Biochemist: Which surface does this nanobody cover on its target, the archaeal small ribosomal subunit protein eS6?

The target sequence is: MVSFKLVIGSKDGKCVQKEVQEPEAKTLLGKKIGDMISGDHLGFAGYEFQITGGSDYCGFPMRKDIEGFSRKKILAVEAIGLRKKAKGVRTRKTICGNTIHPKISQVNLKITKEGKEPIVAPPKTEEKK

The starting nanobody is: QVQLQESGGGLVQAGGSLRLSCAVSGSIRGSLLLDWYRQAPGKQRELVASLFDEDWRFYADSVKGRFTITRDNAKNTVYLQMNSLKPEDTAVYYCHALFEDEENPRDADEYWGQGTQVTVSS

Backbone model:
Amino acid sequence: MVSFKLVIGSKDGKCVQKEVQEPEAKTLLGKKIGDMISGDHLGFAGYEFQITGGSDYCGFPMRKDIEGFSRKKILAVEAIGLRKKAKGVRTRKTICGNTIHPKISQVNLKITKEGKEPIVAPPKTEEKK
Amino acid sequence: QVQLQESGGGLVQAGGSLRLSCAVSGSIRGSLLLDWYRQAPGKQRELVASLFDEDWRFYADSVKGRFTITRDNAKNTVYLQMNSLKPEDTAVYYCHALFEDEENPRDADEYWGQGTQVTVSS
């Protein structure tokens, strides 16, 4: 069964999380970072979103410039403050492709059109059992 | 190490069909991902078709309805059936596979084939 955690950022900088499952989650399969999607099938009537990123089941971040479902190891300088402060030290990081598949865990969305109801009302999912 | 070898490419007229094969030197059971990509001259490599796990297939919009990806676990082979070929399908086609480590999926092994040329003449 396909499910995703949606992380939705509003214009005022607030984030809302919602888990979606089949059949709603299927509408995201095959979409890429940068694609516009309708919120109507995701429980956000009237909203439109842009996919800005995500991560797979292993936690590897999706990258817009990596086609498809491949993984890639890159040399990256670690961010200051998150780990041992060793400026200039390169570490290998794994990233994944730009396309949503069944083993993506998280999809990041940006609101591009507001719907009828506010998203930032008390955060709760009307999940189905 | 696992090796992927594509075959079945060639020259075909528009409207024709080809079947590509990707022979895998190890078992394809337990693969997470078995894919076909293609790269036309001067363009970036693009995903064409994918098999995830056992049940999910993906097709790029440009090939949906015309291409079919399948696998034969007994022969350790992945196939791409390409029907109704168009000149814009001309590219080098690459087989790609991702095998999870059972103990640590973050250590998955990724393999690419050397590619097979498909040329579709008008």

Structural biologist: It covers a cluster of loops, including target L29 and G30, Y57 to F60, G68 to R71, and T99 to K103, which mix aromatic rings with positive charges. Every structure and outcome here comes from prediction, with no binding measured. Numbering runs sequentially along each chain, without an antibody scheme.

Biochemist: Each trial edits the nanobody and is compared with the current lead, initially the starting design. What about D53->K, F58->L and A108->L?

Structural biologist: In CDR2, D53 grazes target K103, while F58 rests against target G30 and F69. A108, in CDR3, brushes target R71. The predicted loss is large, and the variant cannot be placed reliably. Removing a ring or putting lysine near lysine might hurt, but these edits cannot be separated.

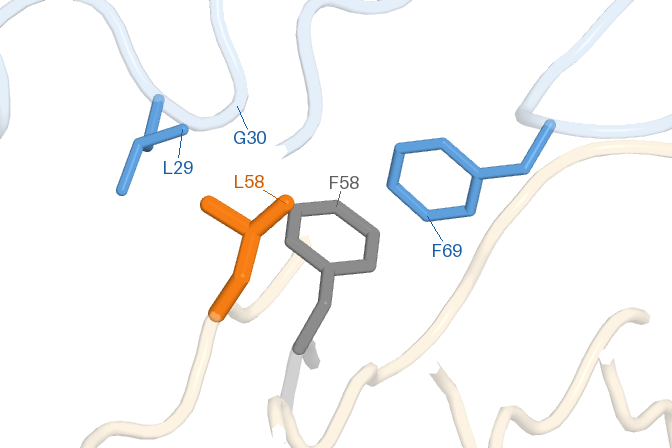
F58->L beside target L29, G30 and F69, with the old side chain gray, the new one orange and target residues blue. The close-ups each come from a single predicted structure, whose polar contacts are dashed; the text goes by what most predictions agree on, which may be fewer bonds.

Biochemist: And L98->E with D109->Y, both in CDR3?

Structural biologist: L98 lies against target R71, and D109 has no consistent partner. The pair scores above the start and becomes the current lead. E98 hydrogen-bonds to target S70 and the backbone of R71, while Y109 remains unengaged. Binder E100 and E110 gain salt bridges to target R71 and K72, respectively, though some contacts elsewhere go. Glutamate plausibly suits this polar, basic loop, but Y109 may contribute indirectly.

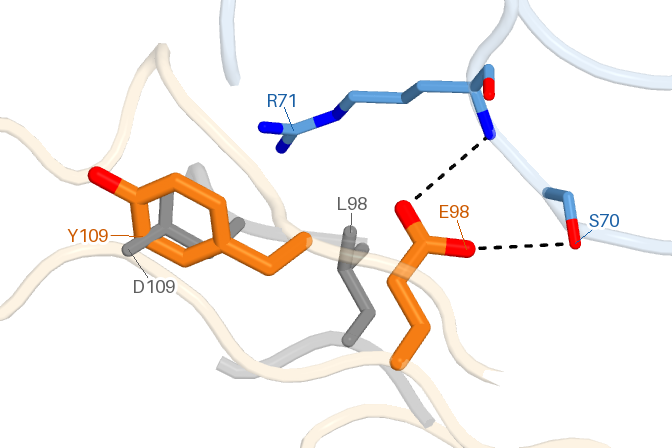
L98->E and D109->Y, with target S70 and R71.

Biochemist: What does E100->D do?

Structural biologist: E100, in CDR3, hydrogen-bonds to target Y57 and pairs with the charge of target R71. The variant comes out behind in the prediction. D100 keeps both interactions, but binder L47 loses target E67, and binder D53 loses a salt bridge to target K103. Perhaps the shorter acid reaches its partners only by shifting the binder.

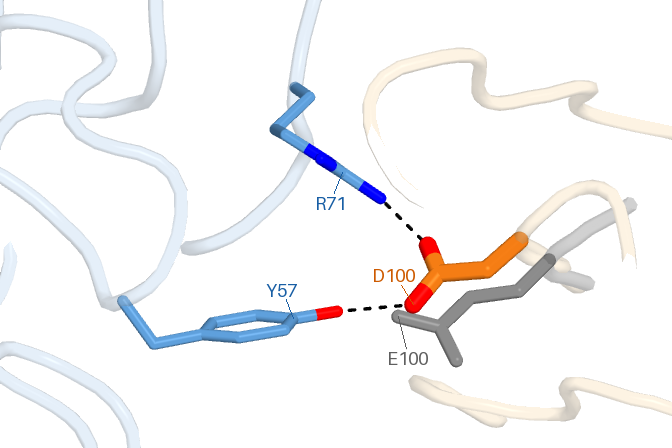
E100->D with target Y57 and R71.

Biochemist: How do E103->P, D107->I and E110->D fare together?

Structural biologist: Of these CDR3 residues, E103 has no regular contact, D107 skims target R71, and E110 forms its salt bridge with target K72. The modelled interface improves, and all three edits enter the current lead. P103 stays clear, I107 still only skims R71, and D110 trades the bridge for a faint touch on target S70. Binder D53 and E100 now nestle against target K103 and Y57, respectively. The edited residues' contacts don't explain the gain, though proline might steady the loop.

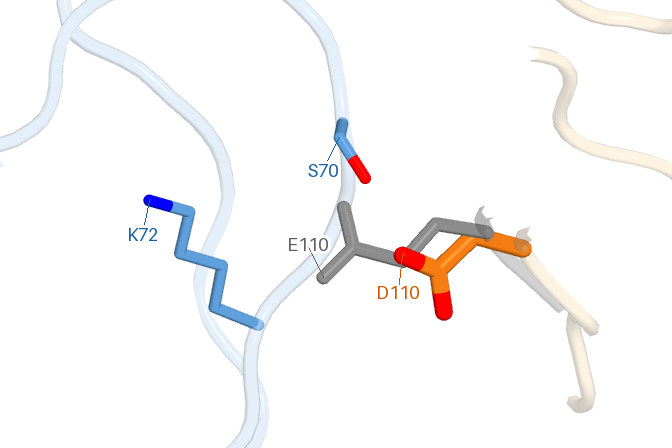
E110->D with target S70 and K72.

Biochemist: What about E100->D in this background?

Structural biologist: E100 now leans on target Y57 as well as bonding to it and to target R71. The edit scores far below the current lead. D100 retains only the hydrogen bond to Y57, and binder F52, D53 and F58 each lose a contact. With the charge unchanged, the likely issue is reach.

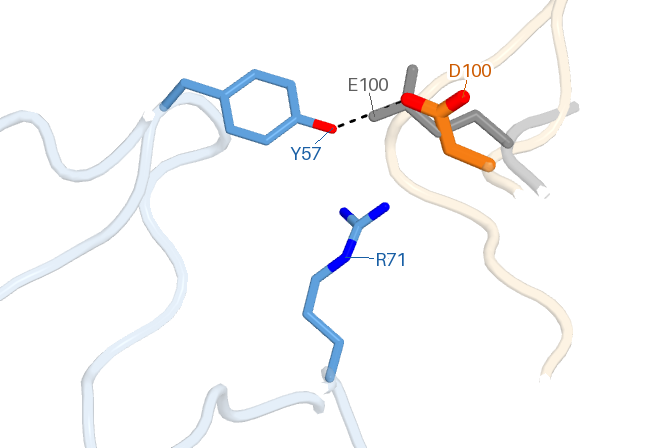
E100->D alongside target Y57 and R71.

Biochemist: And F58->I with R106->T?

Structural biologist: F58 touches target G30, F69 and T99. R106, in CDR3, lies along target C58 and F60 and hydrogen-bonds to the C58 backbone. This is a much poorer predicted binder, with no dependable placement. Short, branched side chains probably replace neither a flat ring nor arginine's long reach, though either edit could be responsible.

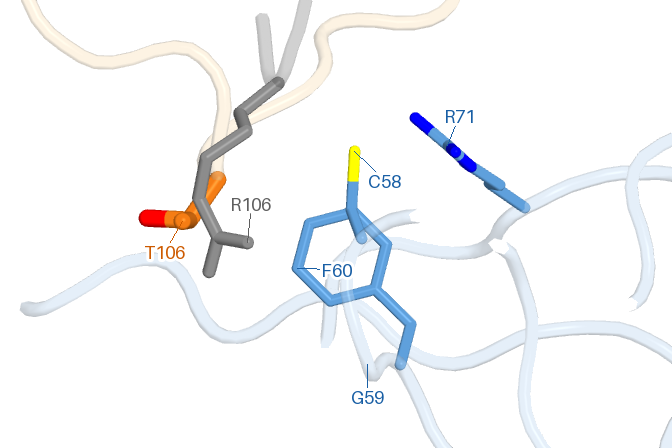
R106->T with target C58, G59, F60 and R71.

Biochemist: What happens with F58->W alone?

Structural biologist: It replaces the ring that meets target G30, F69 and T99. The prediction is about level, so the current lead stands. W58 keeps only F69, which suggests that an aromatic face against that ring is the main requirement.

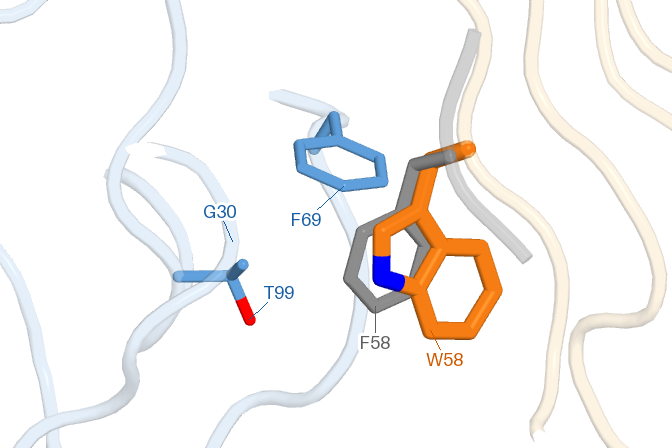
F58->W with target G30, F69 and T99.

Biochemist: How about L33->Y, in CDR1?

Structural biologist: L33 sits against target F69 and S70. The modelled interface deteriorates sharply, and no trustworthy arrangement emerges. Tyrosine may be too bulky and rigid for the space leucine fills.

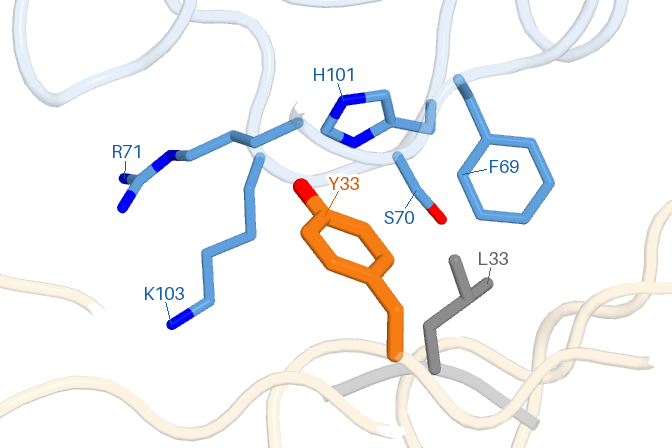
L33->Y with target F69, S70, R71, H101 and K103.

Biochemist: And F58->Q?

Structural biologist: Again the edit removes the phenyl ring beside target G30, F69 and T99. It brings a large predicted loss, leaving the binding position uncertain. As a lone edit, it shows this position matters. A flexible, polar amide presumably covers F69 poorly.

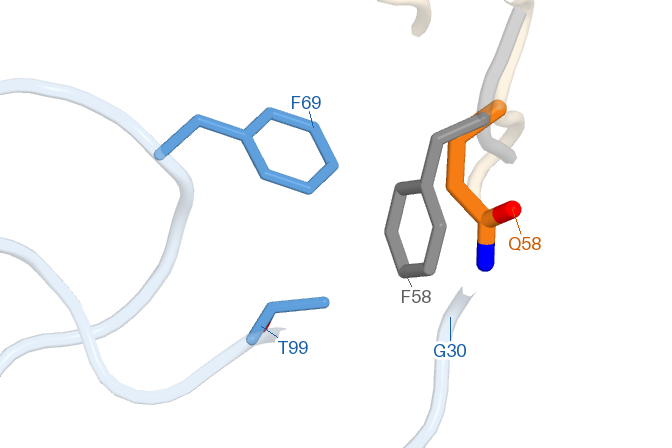
F58->Q with target G30, F69 and T99.

Biochemist: What comes of W56->Y, E98->Q and E100->V?

Structural biologist: W56, in CDR2, spans target L29, G30, F69, H101 and P102. E98 bonds to target S70, and E100 to target Y57 and R71. The combination scores below the current lead. Y56 keeps just L29 and P102, Q98 turns to R71 and its backbone, and V100 hardly reaches Y57 or R71. The smaller ring and the missing acids are all plausible causes.

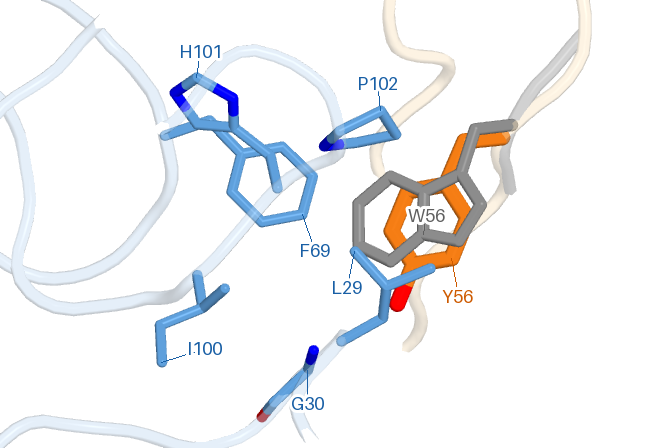
W56->Y with target L29, G30, F69, I100, H101 and P102.

Biochemist: And F58->Y with E98->L?

Structural biologist: F58 contacts target G30, F69 and T99, while E98 hydrogen-bonds to target S70. This variant is a poorer predicted binder. Y58 holds G30 and F69 but not T99, and L98 finds no lasting partner. Binder L33, F52 and E100 also shed contacts. Losing the S70 bond would fit with trial 2, but tyrosine's hydroxyl could share the blame.

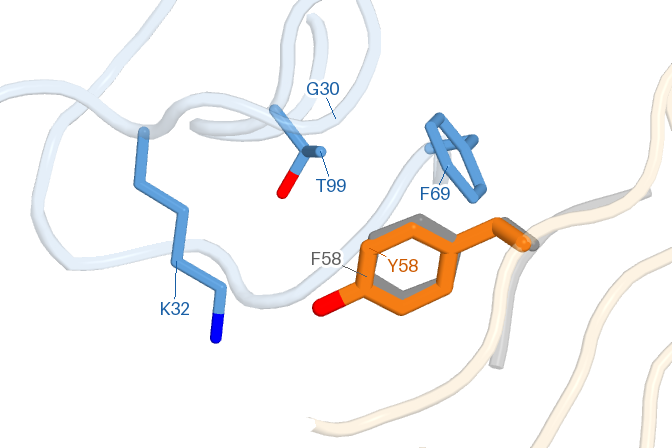
F58->Y with target G30, K32, F69 and T99.

Biochemist: What about F52->H and P105->Q?

Structural biologist: F52, in CDR2, fits against target F69, H101, P102 and K103. The backbone of P105, in CDR3, hydrogen-bonds to target R71. The pair comes out far behind in the prediction, without a credible docked structure. Histidine may be too polar for that niche, or losing proline may loosen the loop.

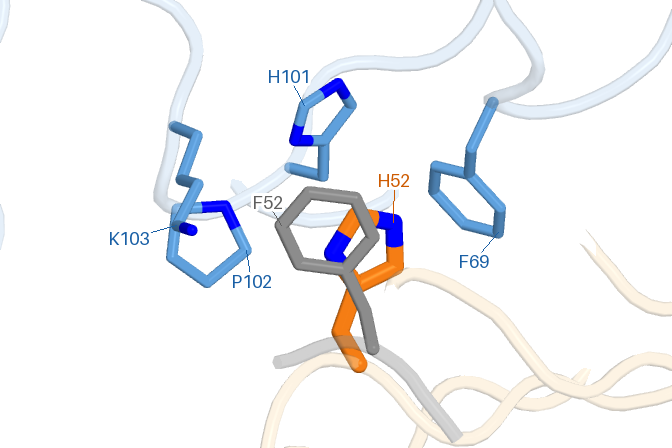
F52->H with target F69, H101, P102 and K103.

Biochemist: How does L33->Y behave with D53->G and F58->I?

Structural biologist: L33 and F58 both touch target F69, and D53 forms a salt bridge with target K103. The predicted loss is severe, and the binder's location is unresolved. L33->Y did as much alone, so this says little about the other edits.

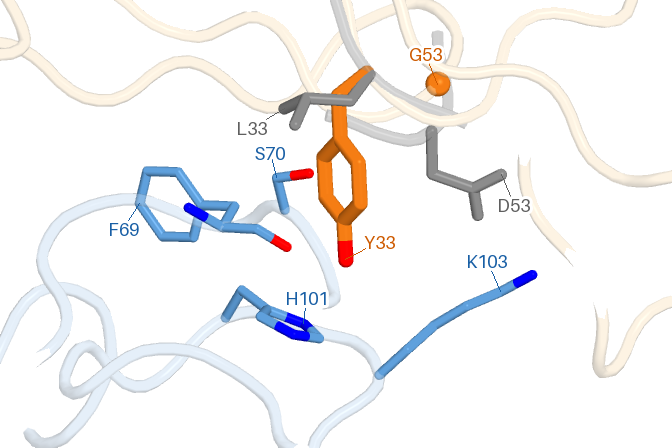
L33->Y and D53->G, with the variant overlaid on the earlier design's pose, beside target F69, S70, H101 and K103.

Biochemist: And L33->F?

Structural biologist: This swaps the leucine next to target F69 and S70 for a ring without a hydroxyl. It scores far below the current lead. F33 keeps both neighbours and adds target H101, but binder F52, D53 and W56 lose contact with target F69, K103 and G30, respectively. Taken with tyrosine, this suggests that extra bulk here dislodges CDR2.

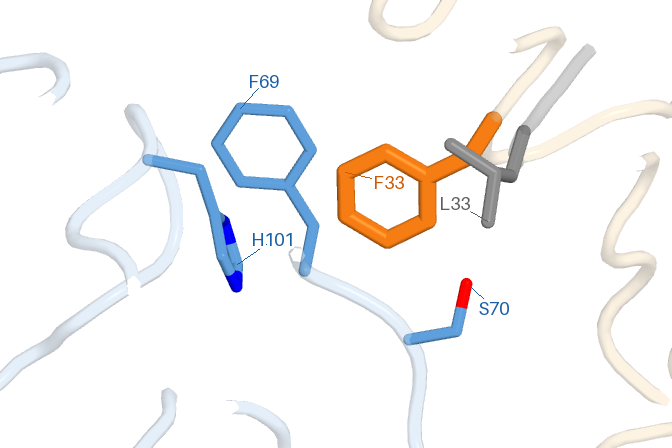
L33->F with target F69, S70 and H101.

Biochemist: What if F58->Y and E98->L come with I107->E?

Structural biologist: F58 meets target G30, F69 and T99, E98 bonds to target S70, and I107 lightly touches target R71. The modelled interface deteriorates greatly. Y58 again keeps G30 and F69, L98 just grazes R71, and E107 forms a salt bridge with target K73. Only I107->E distinguishes this from trial 11, so it appears to deepen the loss. The new bridge might pull CDR3 out of position, as binder D53 also loses some contact with target K103.

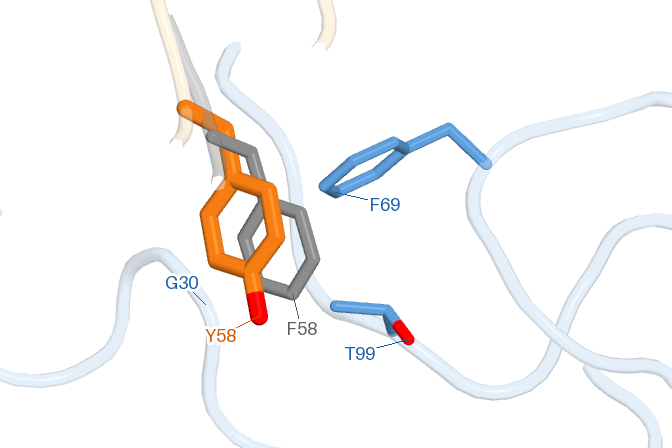
F58->Y alongside target G30, F69 and T99.

Biochemist: And A108->T?

Structural biologist: A108 makes only glancing contact with target R71. The edit gives a predicted gain and joins the current lead. T108 presses against R71, probably because its modest extra bulk fills a gap. Binder E100 gives up its salt bridge to R71 and now pairs with target K103.

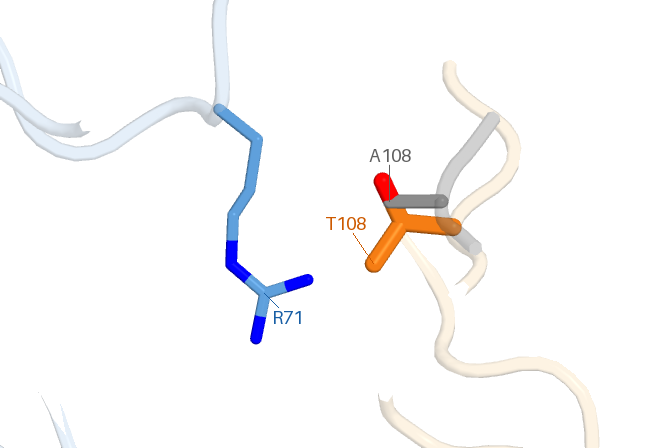
A108->T with target R71.

Biochemist: Which design is best overall?

Structural biologist: The one from trial 16, carrying L98->E, E103->P, D107->I, A108->T, D109->Y and E110->D, all in CDR3. It scores far above the start, and its interface is predicted with confidence.

Its sequence is: QVQLQESGGGLVQAGGSLRLSCAVSGSIRGSLLLDWYRQAPGKQRELVASLFDEDWRFYADSVKGRFTITRDNAKNTVYLQMNSLKPEDTAVYYCHAEFEDEPNPRITYDYWGQGTQVTVSS

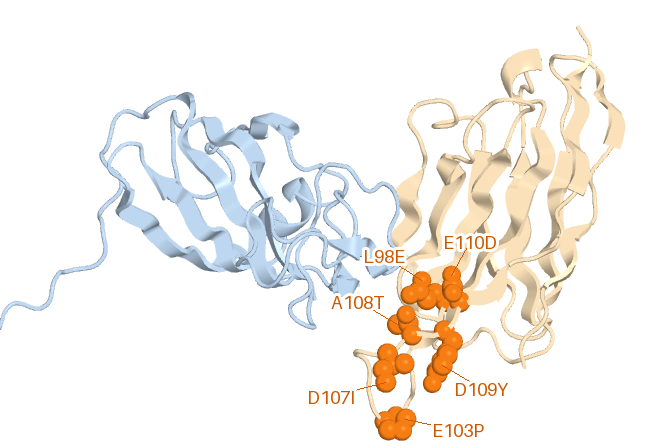
The whole final complex, with the target pale blue, the binder pale orange and side chains that differ from the start as orange spheres.

Biochemist: So what does this target want from a binder?

Structural biologist: The predictions favor a largely hydrophobic cradle around target F69, built from binder L33, L47, S50, F52, W56 and F58. Position 33 suits leucine, and position 58 an aromatic ring, either phenylalanine or tryptophan. F52 and W56 also cover target H101 and P102, though neither was edited alone.

Around that core, they favor polar partners: binder E98 for target S70, E100 for target Y57, and D53 with E100 for target K103. Binder R106 stretches to target C58 and F60, while the P105 backbone and T108 engage target R71. They argue against aromatic bulk at 33, losing the ring at 58, and shortening the acid at 100. An added salt bridge, like that of binder E107, brings no assured predicted gain, especially if contacts elsewhere slip.